User: This site on the target looks like an awkward mix: a greasy strand and helix face, ringed by polar loops and a few positive charges. A binder has to find side chains that suit both zones, and it can also pair with the strand's backbone. The target is an NAD-dependent epimerase/dehydratase domain-containing protein from unclassified Flavobacteriaceae, and the binder is a nanobody.
Target sequence: MSIPTVIVRLGGLIGKDRNPIYHLQKKIIKNPNGKINFIHKDDAVNGISTLVTNKEVNGLFNLVSPDHPTRKSYYNYVSKKYNLKDPKFENGEKIVRIINGEKITRVTKFNYSVDNLLI
Starting nanobody: QVQLVESGGGLVQTGGSLRLSCAASGRIDSILTMGWFRQAPGKEREFVSSIITISDYTFYANSVKGRFTISRDNAKNTVYLQMNSLKAEDTAVYYCAASSRVRIYGGMGDYPAYWGQGTQVTVSS

Backbone model:
Amino acid sequence: MSIPTVIVRLGGLIGKDRNPIYHLQKKIIKNPNGKINFIHKDDAVNGISTLVTNKEVNGLFNLVSPDHPTRKSYYNYVSKKYNLKDPKFENGEKIVRIINGEKITRVTKFNYSVDNLLI
Amino acid sequence: QVQLVESGGGLVQTGGSLRLSCAASGRIDSILTMGWFRQAPGKEREFVSSIITISDYTFYANSVKGRFTISRDNAKNTVYLQMNSLKAEDTAVYYCAASSRVRIYGGMGDYPAYWGQGTQVTVSS
Repeated sequence: MSIPTVIVRLGGLIGKDRNPIYHLQKKIIKNPNGKINFIHKDDAVNGISTLVTNKEVNGLFNLVSPDHPTRKSYYNYVSKKYNLKDPKFENGEKIVRIINGEKITRVTKFNYSVDNLLI
Repeated sequence: QVQLVESGGGLVQTGGSLRLSCAASGRIDSILTMGWFRQAPGKEREFVSSIITISDYTFYANSVKGRFTISRDNAKNTVYLQMNSLKAEDTAVYYCAASSRVRIYGGMGDYPAYWGQGTQVTVSS
């Protein structure tokens, strides 16, 4: 009567065709000193595959890149990378919240391949 | 904010086939698992099958393995359950379900999920 439960929470999903910057183009971006908690699609897919094939693990996993740039640094970078309008920021509360994605790397052979979000 | 609409249920003879569809609408960009549950009269709702939307891994209850196949279309807004070699014990209301979490090896019953209204499948001998 075991409940076969591996539940994965993904960080904000990014990839070639997906980035929050596209929804933020005409907005003022709040909390520029806040931290990014994203996961690249390649790492999300590979991490899920690792968990599916590793029958000995269970429980809740966070799949979140170990790289946590500030919102300002990240959105300035990807705006330039994708030839988009430079973002505008406004100050907000300075609340830093990093989501730890290390569990999967400690209990499986998985490693994040996109571990620098500013490349 | 996600709506799920099932279709394809009906009356079929033992050994027959049916294909269920579940169309998702609304804020669907965060949906990472979709699947099917069923509830027969007087029984608890039980897991049937699920698919992870970003990787297309599929999972099946033991009672349906080899007979049922879950799939998704290219638009990624609709999932299907192809039910072959139907038996009387497959008679149930079939519910589409969706979750914003990736769920491996399991149903969605213990966590918040979106549910459809259900579609009746009746298998007669």
What does the starting baseline do at this site?

Expert: One caution first: the structures and the binding outcomes here are all computed, and no laboratory measurement supports them. Residues are numbered sequentially along each chain, not by an antibody scheme.

In the binder's CDR3, V102 and I104 pair backbone to backbone with target V8 and V6. Their side chains meet V8 and I48, and V6, L51 and V52. R101 and R103 lie along I7, with R101 uncomfortably close to target R9, a like charge. Y105 rests on P4 and bonds to the backbone of V52. From CDR2, I52 and I54 touch I48, Y57 hydrogen-bonds S49, and F59 meets V52. In CDR1, L32 covers L10.

User: The first step combines three CDR3 substitutions, S100→T, Y105→R and G109→E. Would they be considered an affinity-maturing change?

Expert: Yes, together they are predicted to mature affinity, and they become the baseline. Y105 touched P4 and bonded to the backbone of V52. R105 instead pairs its backbone with V6, lies against V6 and K55, and reaches the backbone of V57 with its side chain. Arginine's long, polar side chain probably suits this loop edge. Positions 100 and 109 show no steady target contact before or after, but the three changes were not separated, so the credit stays shared.

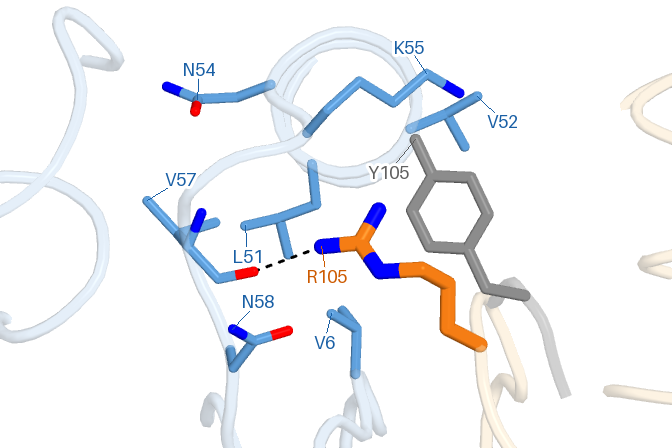
Y105→R on the binder, with the old side chain in gray, the new one in orange, and target residues including V6, K55, V57 and N58 in blue. Here and below, any dashes link polar atoms that lie close in one sampled model; only those that persist from model to model count as bonds in the text.

User: Next, V102→M in the middle of CDR3. Does this variant lose affinity for the target?

Expert: Yes, a large loss is predicted, so the baseline stays as it was. V102 touches V8 and I48 while its backbone pairs with V8. M102 keeps all of that and adds L10, yet the backbone pairing between R105 and V6 disappears. The local contacts alone don't account for so big a drop; perhaps the longer side chain fits poorly.

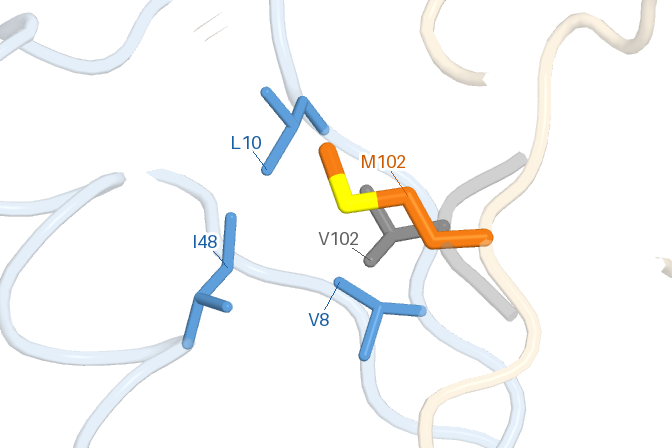
V102→M on the binder, beside target residues V8, L10 and I48.

User: Please excuse the basic question, but what does R103→V, also in CDR3, do to affinity for the target?

Expert: It raises it, by prediction, and the baseline now carries V103. R103 made only slight contact with V6 and I7, whereas V103 settles against I7. Nearby, V102 gains L10 and Y111 gains L60. The likely reason is polarity: an uncharged, oily side chain is a better match for I7 than arginine is.

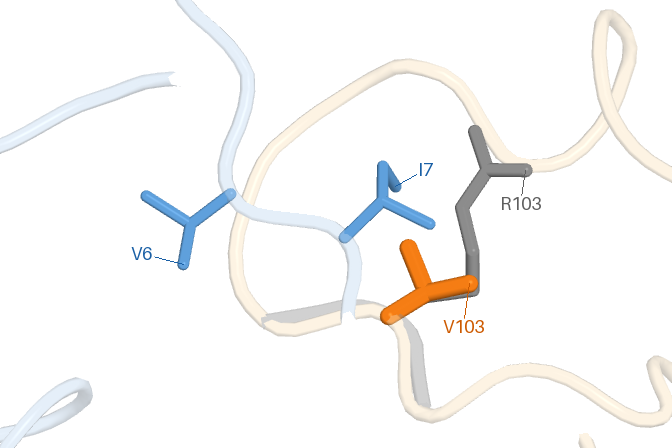
R103→V on the binder, beside target residues V6 and I7.

User: Now three CDR3 substitutions at once: I104→F, G106→A and Y111→A. Describe the binding consequence.

Expert: Decline, as modelled, so the baseline is unchanged. F104 keeps I104's backbone pairing with V6 and its contacts with V6, L51 and V52. A106 gains a touch on I3 and a bond from its backbone to T5. A111, however, gives up Y111's contacts with I7 and L60, and R105 loses its backbone pairing with V6. Lost contact area may be part of the cause, but this step can't say which substitution is to blame.

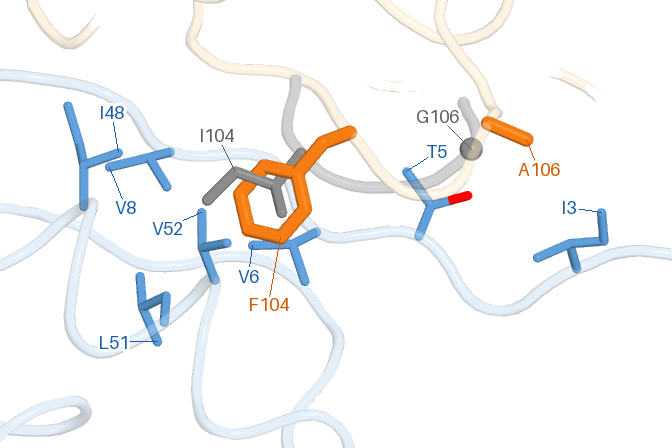
I104→F and G106→A on the binder, beside target residues including I3, T5, V6, L51 and V52.

User: Turning to CDR2, does Y57→N reduce binding to the target?

Expert: No, predicted binding holds at about the same level, and the baseline keeps Y57. That is surprising on contacts. Y57 touches I48, S49 and V52 and hydrogen-bonds S49, while N57 only grazes I48 and V52. R105 picks up T5, which may compensate a little, but the contacts don't really explain the result.

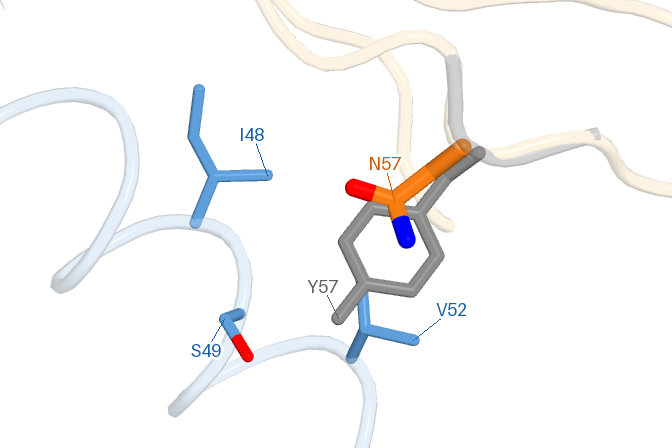
Y57→N on the binder, beside target residues I48, S49 and V52.

User: Back in CDR3, would I104→K on its own be considered an affinity-maturing change?

Expert: No, it is predicted to erode affinity severely, and the baseline keeps I104. The backbone pairing with V6 survives, as do contacts with V6 and V52, and K104's side chain even bonds to the backbone of V52. Contact with L51 is lost. The probable problem is a positive charge placed among oily side chains, a cost one new hydrogen bond doesn't appear to repay.

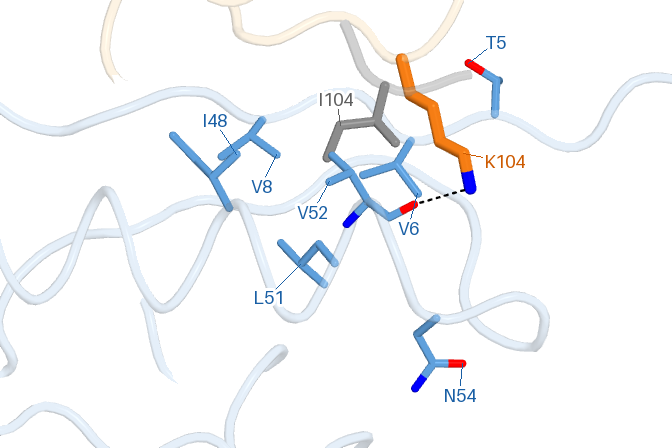
I104→K on the binder, beside target residues including V6, I48, L51 and V52.

User: Does the Y111→I variant, near the end of CDR3, lose affinity for the target?

Expert: No, affinity is predicted to be about the same, so Y111 stays in the baseline. Y111 touches both I7 and L60; I111 keeps I7 and lets go of L60. Isoleucine is still hydrophobic, which may be enough here.

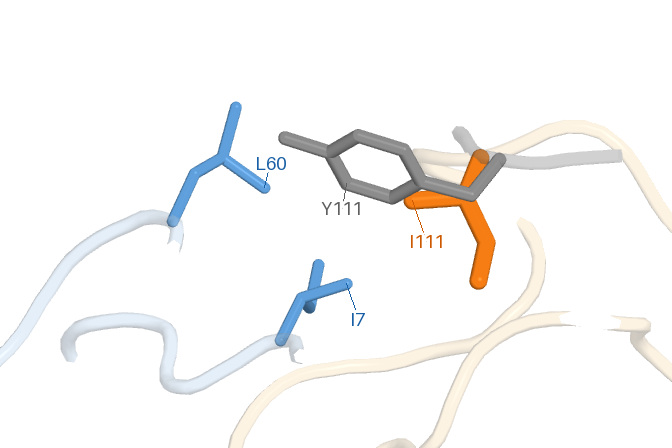
Y111→I on the binder, beside target residues I7 and L60.

User: What do D29→Y in CDR1 plus R101→V and R105→Y in CDR3 do to affinity for the target?

Expert: Together they reduce it, by prediction, and the baseline stands. Residue 29 merely skims R18 either way. V101 keeps I7 but leaves R9, which removes a like-charge neighbor. Y105 touches I3 and bonds to T5 through its backbone, but gives up R105's backbone pairing with V6 and its bonds to the backbone of V57 and to N58. Those lost polar contacts may matter, though the step doesn't isolate them.

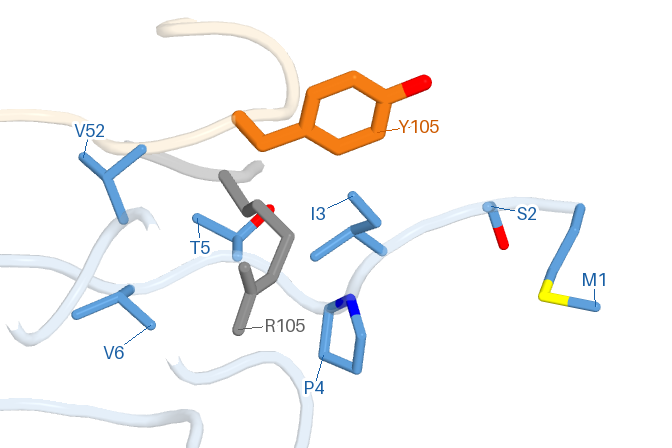
R105→Y on the binder, beside target residues including I3, P4, T5, V6 and V52.

User: Describe the binding consequence of I54→L, in CDR2.

Expert: None, or close to it, as predicted; I54 remains in the baseline. Both side chains rest on I48, and R105 gains T5. Leucine and isoleucine are equal in size and similarly oily, so a near tie makes sense.

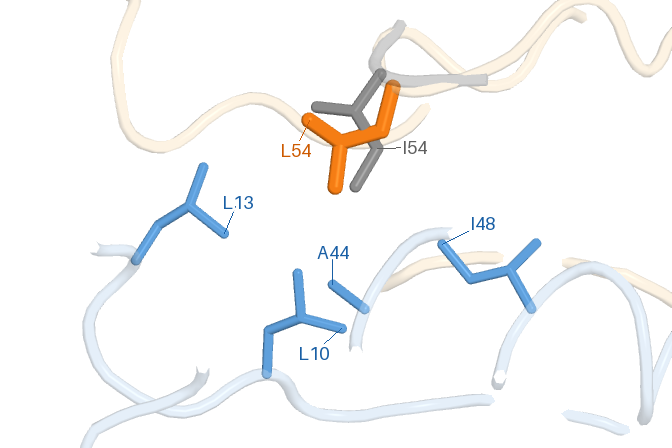
I54→L on the binder, beside target residues L10, L13, A44 and I48.

User: Does combining F59→S in CDR2 with V103→G and R105→N in CDR3 reduce binding to the target?

Expert: Yes, a large reduction is predicted, and the baseline is kept. In it, F59 lightly meets V52, V103 covers I7, and R105 pairs with V6 and bonds to the backbone of V57 and to N58. The variant has no reliably modelled position on the target, so its new contacts can't be read. All three side chains shrink, which probably costs contact, but the blame can't be divided.

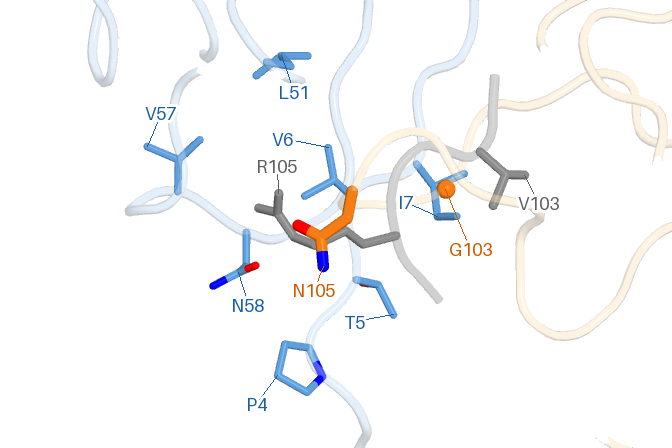
V103→G and R105→N on the binder, laid onto the earlier design's pose, beside target residues including V6, I7, V57 and N58.

User: Would D29→G in CDR1, with Y57→R and F59→V in CDR2, be considered an affinity-maturing change?

Expert: No, the trio is predicted to erode affinity, so the baseline holds. G29 loses a faint contact with R18, and V59 loses a faint one with V52. R57 keeps V52 but drops I48 and S49, including the hydrogen bond. Since N57 alone was tolerated despite similar losses, missing contacts at 57 are not a sufficient explanation, and the cause stays open.

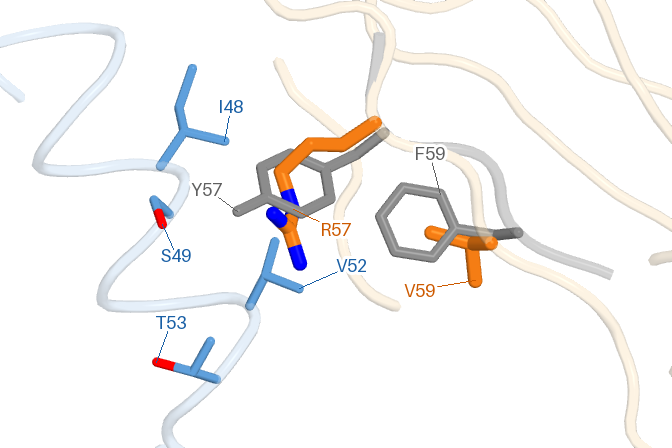
Y57→R and F59→V on the binder, beside target residues I48, S49, V52 and T53.

User: Does the variant with Y57→W in CDR2 and V102→W and I104→L in CDR3 lose affinity for the target?

Expert: Yes, heavily, according to the prediction, and the baseline is untouched. The positions being changed supply the contacts with I48, S49 and V52, with V8 and L10, and with V6 and L51. The model finds no dependable placement for the variant, so no replacement contacts can be described. Tryptophan's bulk at 102 is a plausible culprit, given the result for methionine there, but the step doesn't prove it.

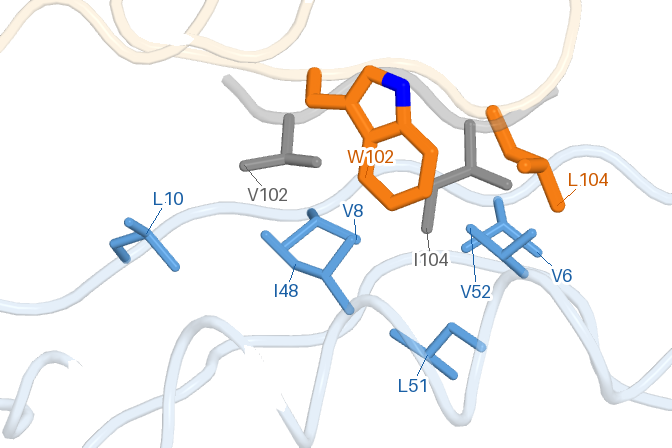
V102→W and I104→L on the binder, beside target residues including V6, V8, L10, I48 and L51.

User: What does L32→Y, in CDR1, do to affinity for the target?

Expert: It raises it, by prediction, and Y32 joins the baseline. Both L32 and Y32 lie against L10, so the listed contacts don't explain the gain. Tyrosine's larger aromatic ring may simply cover the oily surface better.

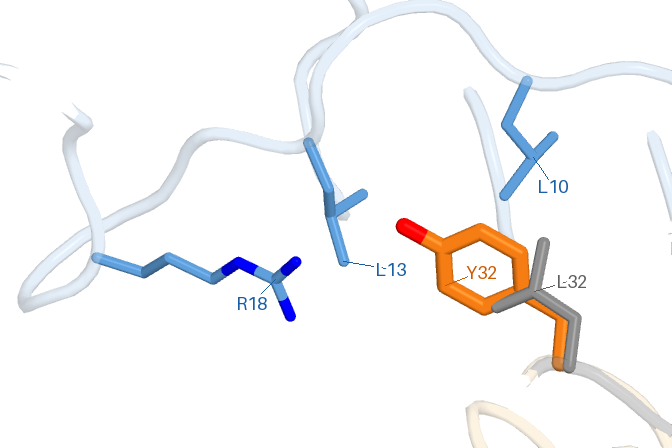
L32→Y on the binder, beside target residues L10, L13 and R18.

User: Describe the binding consequence of V102→R, in CDR3.

Expert: Decline, and a steep one by prediction; V102 stays in the baseline. V102 sits among V8, L10 and I48, with its backbone paired to V8. The arginine variant has no trustworthy modelled pose to compare. A long, charged side chain is probably a poor match for those hydrophobic neighbors.

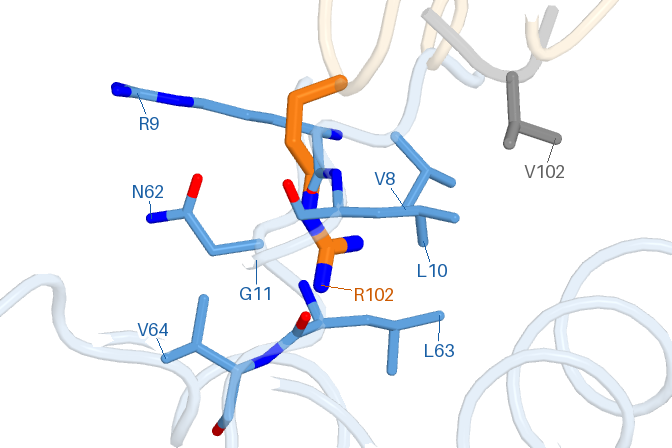
V102→R on the binder, laid onto the earlier design's pose, beside target residues including V8, R9, L10 and N62.

User: Does G107→F, further along CDR3, reduce binding to the target?

Expert: No, predicted binding holds at about the same level, and the baseline keeps G107. G107 has only a faint contact with T5, while F107 reaches I3. The added hydrophobic contact brings no clear predicted benefit, and the contacts don't say why.

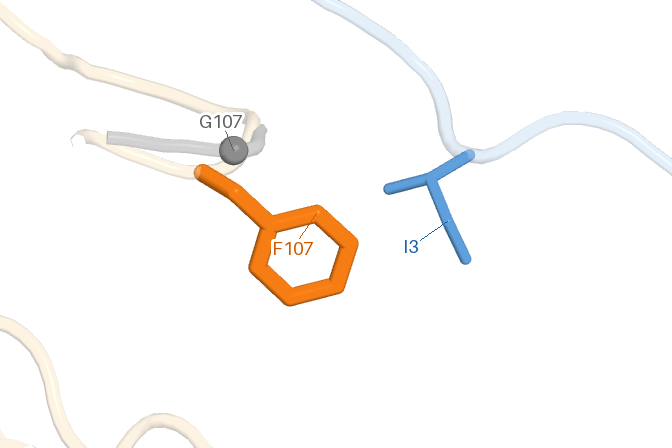
G107→F on the binder, beside target residue I3.

User: So where does the baseline end up?

Expert: The best design carries L32→Y, S100→T, R103→V, Y105→R and G109→E, and it is predicted to bind far better than the start.
Final nanobody: QVQLVESGGGLVQTGGSLRLSCAASGRIDSIYTMGWFRQAPGKEREFVSSIITISDYTFYANSVKGRFTISRDNAKNTVYLQMNSLKAEDTAVYYCAASTRVVIRGGMEDYPAYWGQGTQVTVSS

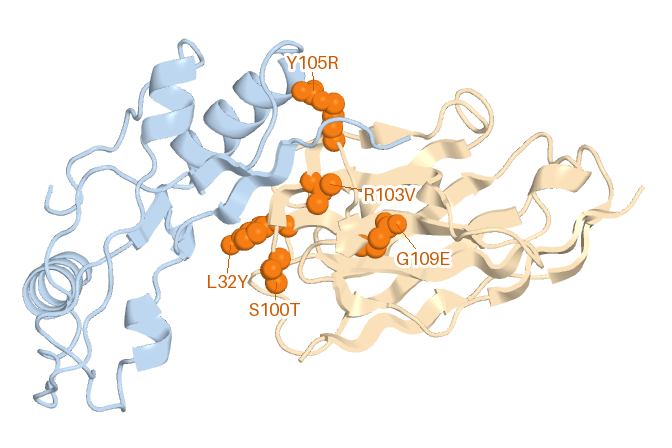
The whole final complex, with the target in pale blue, the binder in pale orange, and the side chains that differ from the start as orange spheres.

User: What does this target want from a binder, then?

Expert: The predictions favor a hydrophobic CDR3 core that pairs with the target's strand. At 102, keep valine: methionine and arginine each fell far on their own, and tryptophan fell in company, so avoid both bulk and charge. At 104, keep isoleucine against V6, L51 and V52. Lysine alone was very costly, while phenylalanine and leucine appeared only in losing groups and remain unresolved.

At 103, valine beats arginine beside I7. At 105, a long polar side chain such as arginine looks favorable near V57 and N58, although it arrived with other changes, and its replacements were also tested only in groups. At 32, tyrosine is preferred over leucine on L10.

Other places look forgiving: asparagine at 57, leucine at 54, isoleucine at 111 and phenylalanine at 107 each made little predicted difference. Positions 29, 59 and 101 changed only within losing groups, so their own preferences are unknown. The broad lesson is to match oily with oily at the center, keep charge for the polar edge, and not assume that an extra contact will improve the predicted affinity.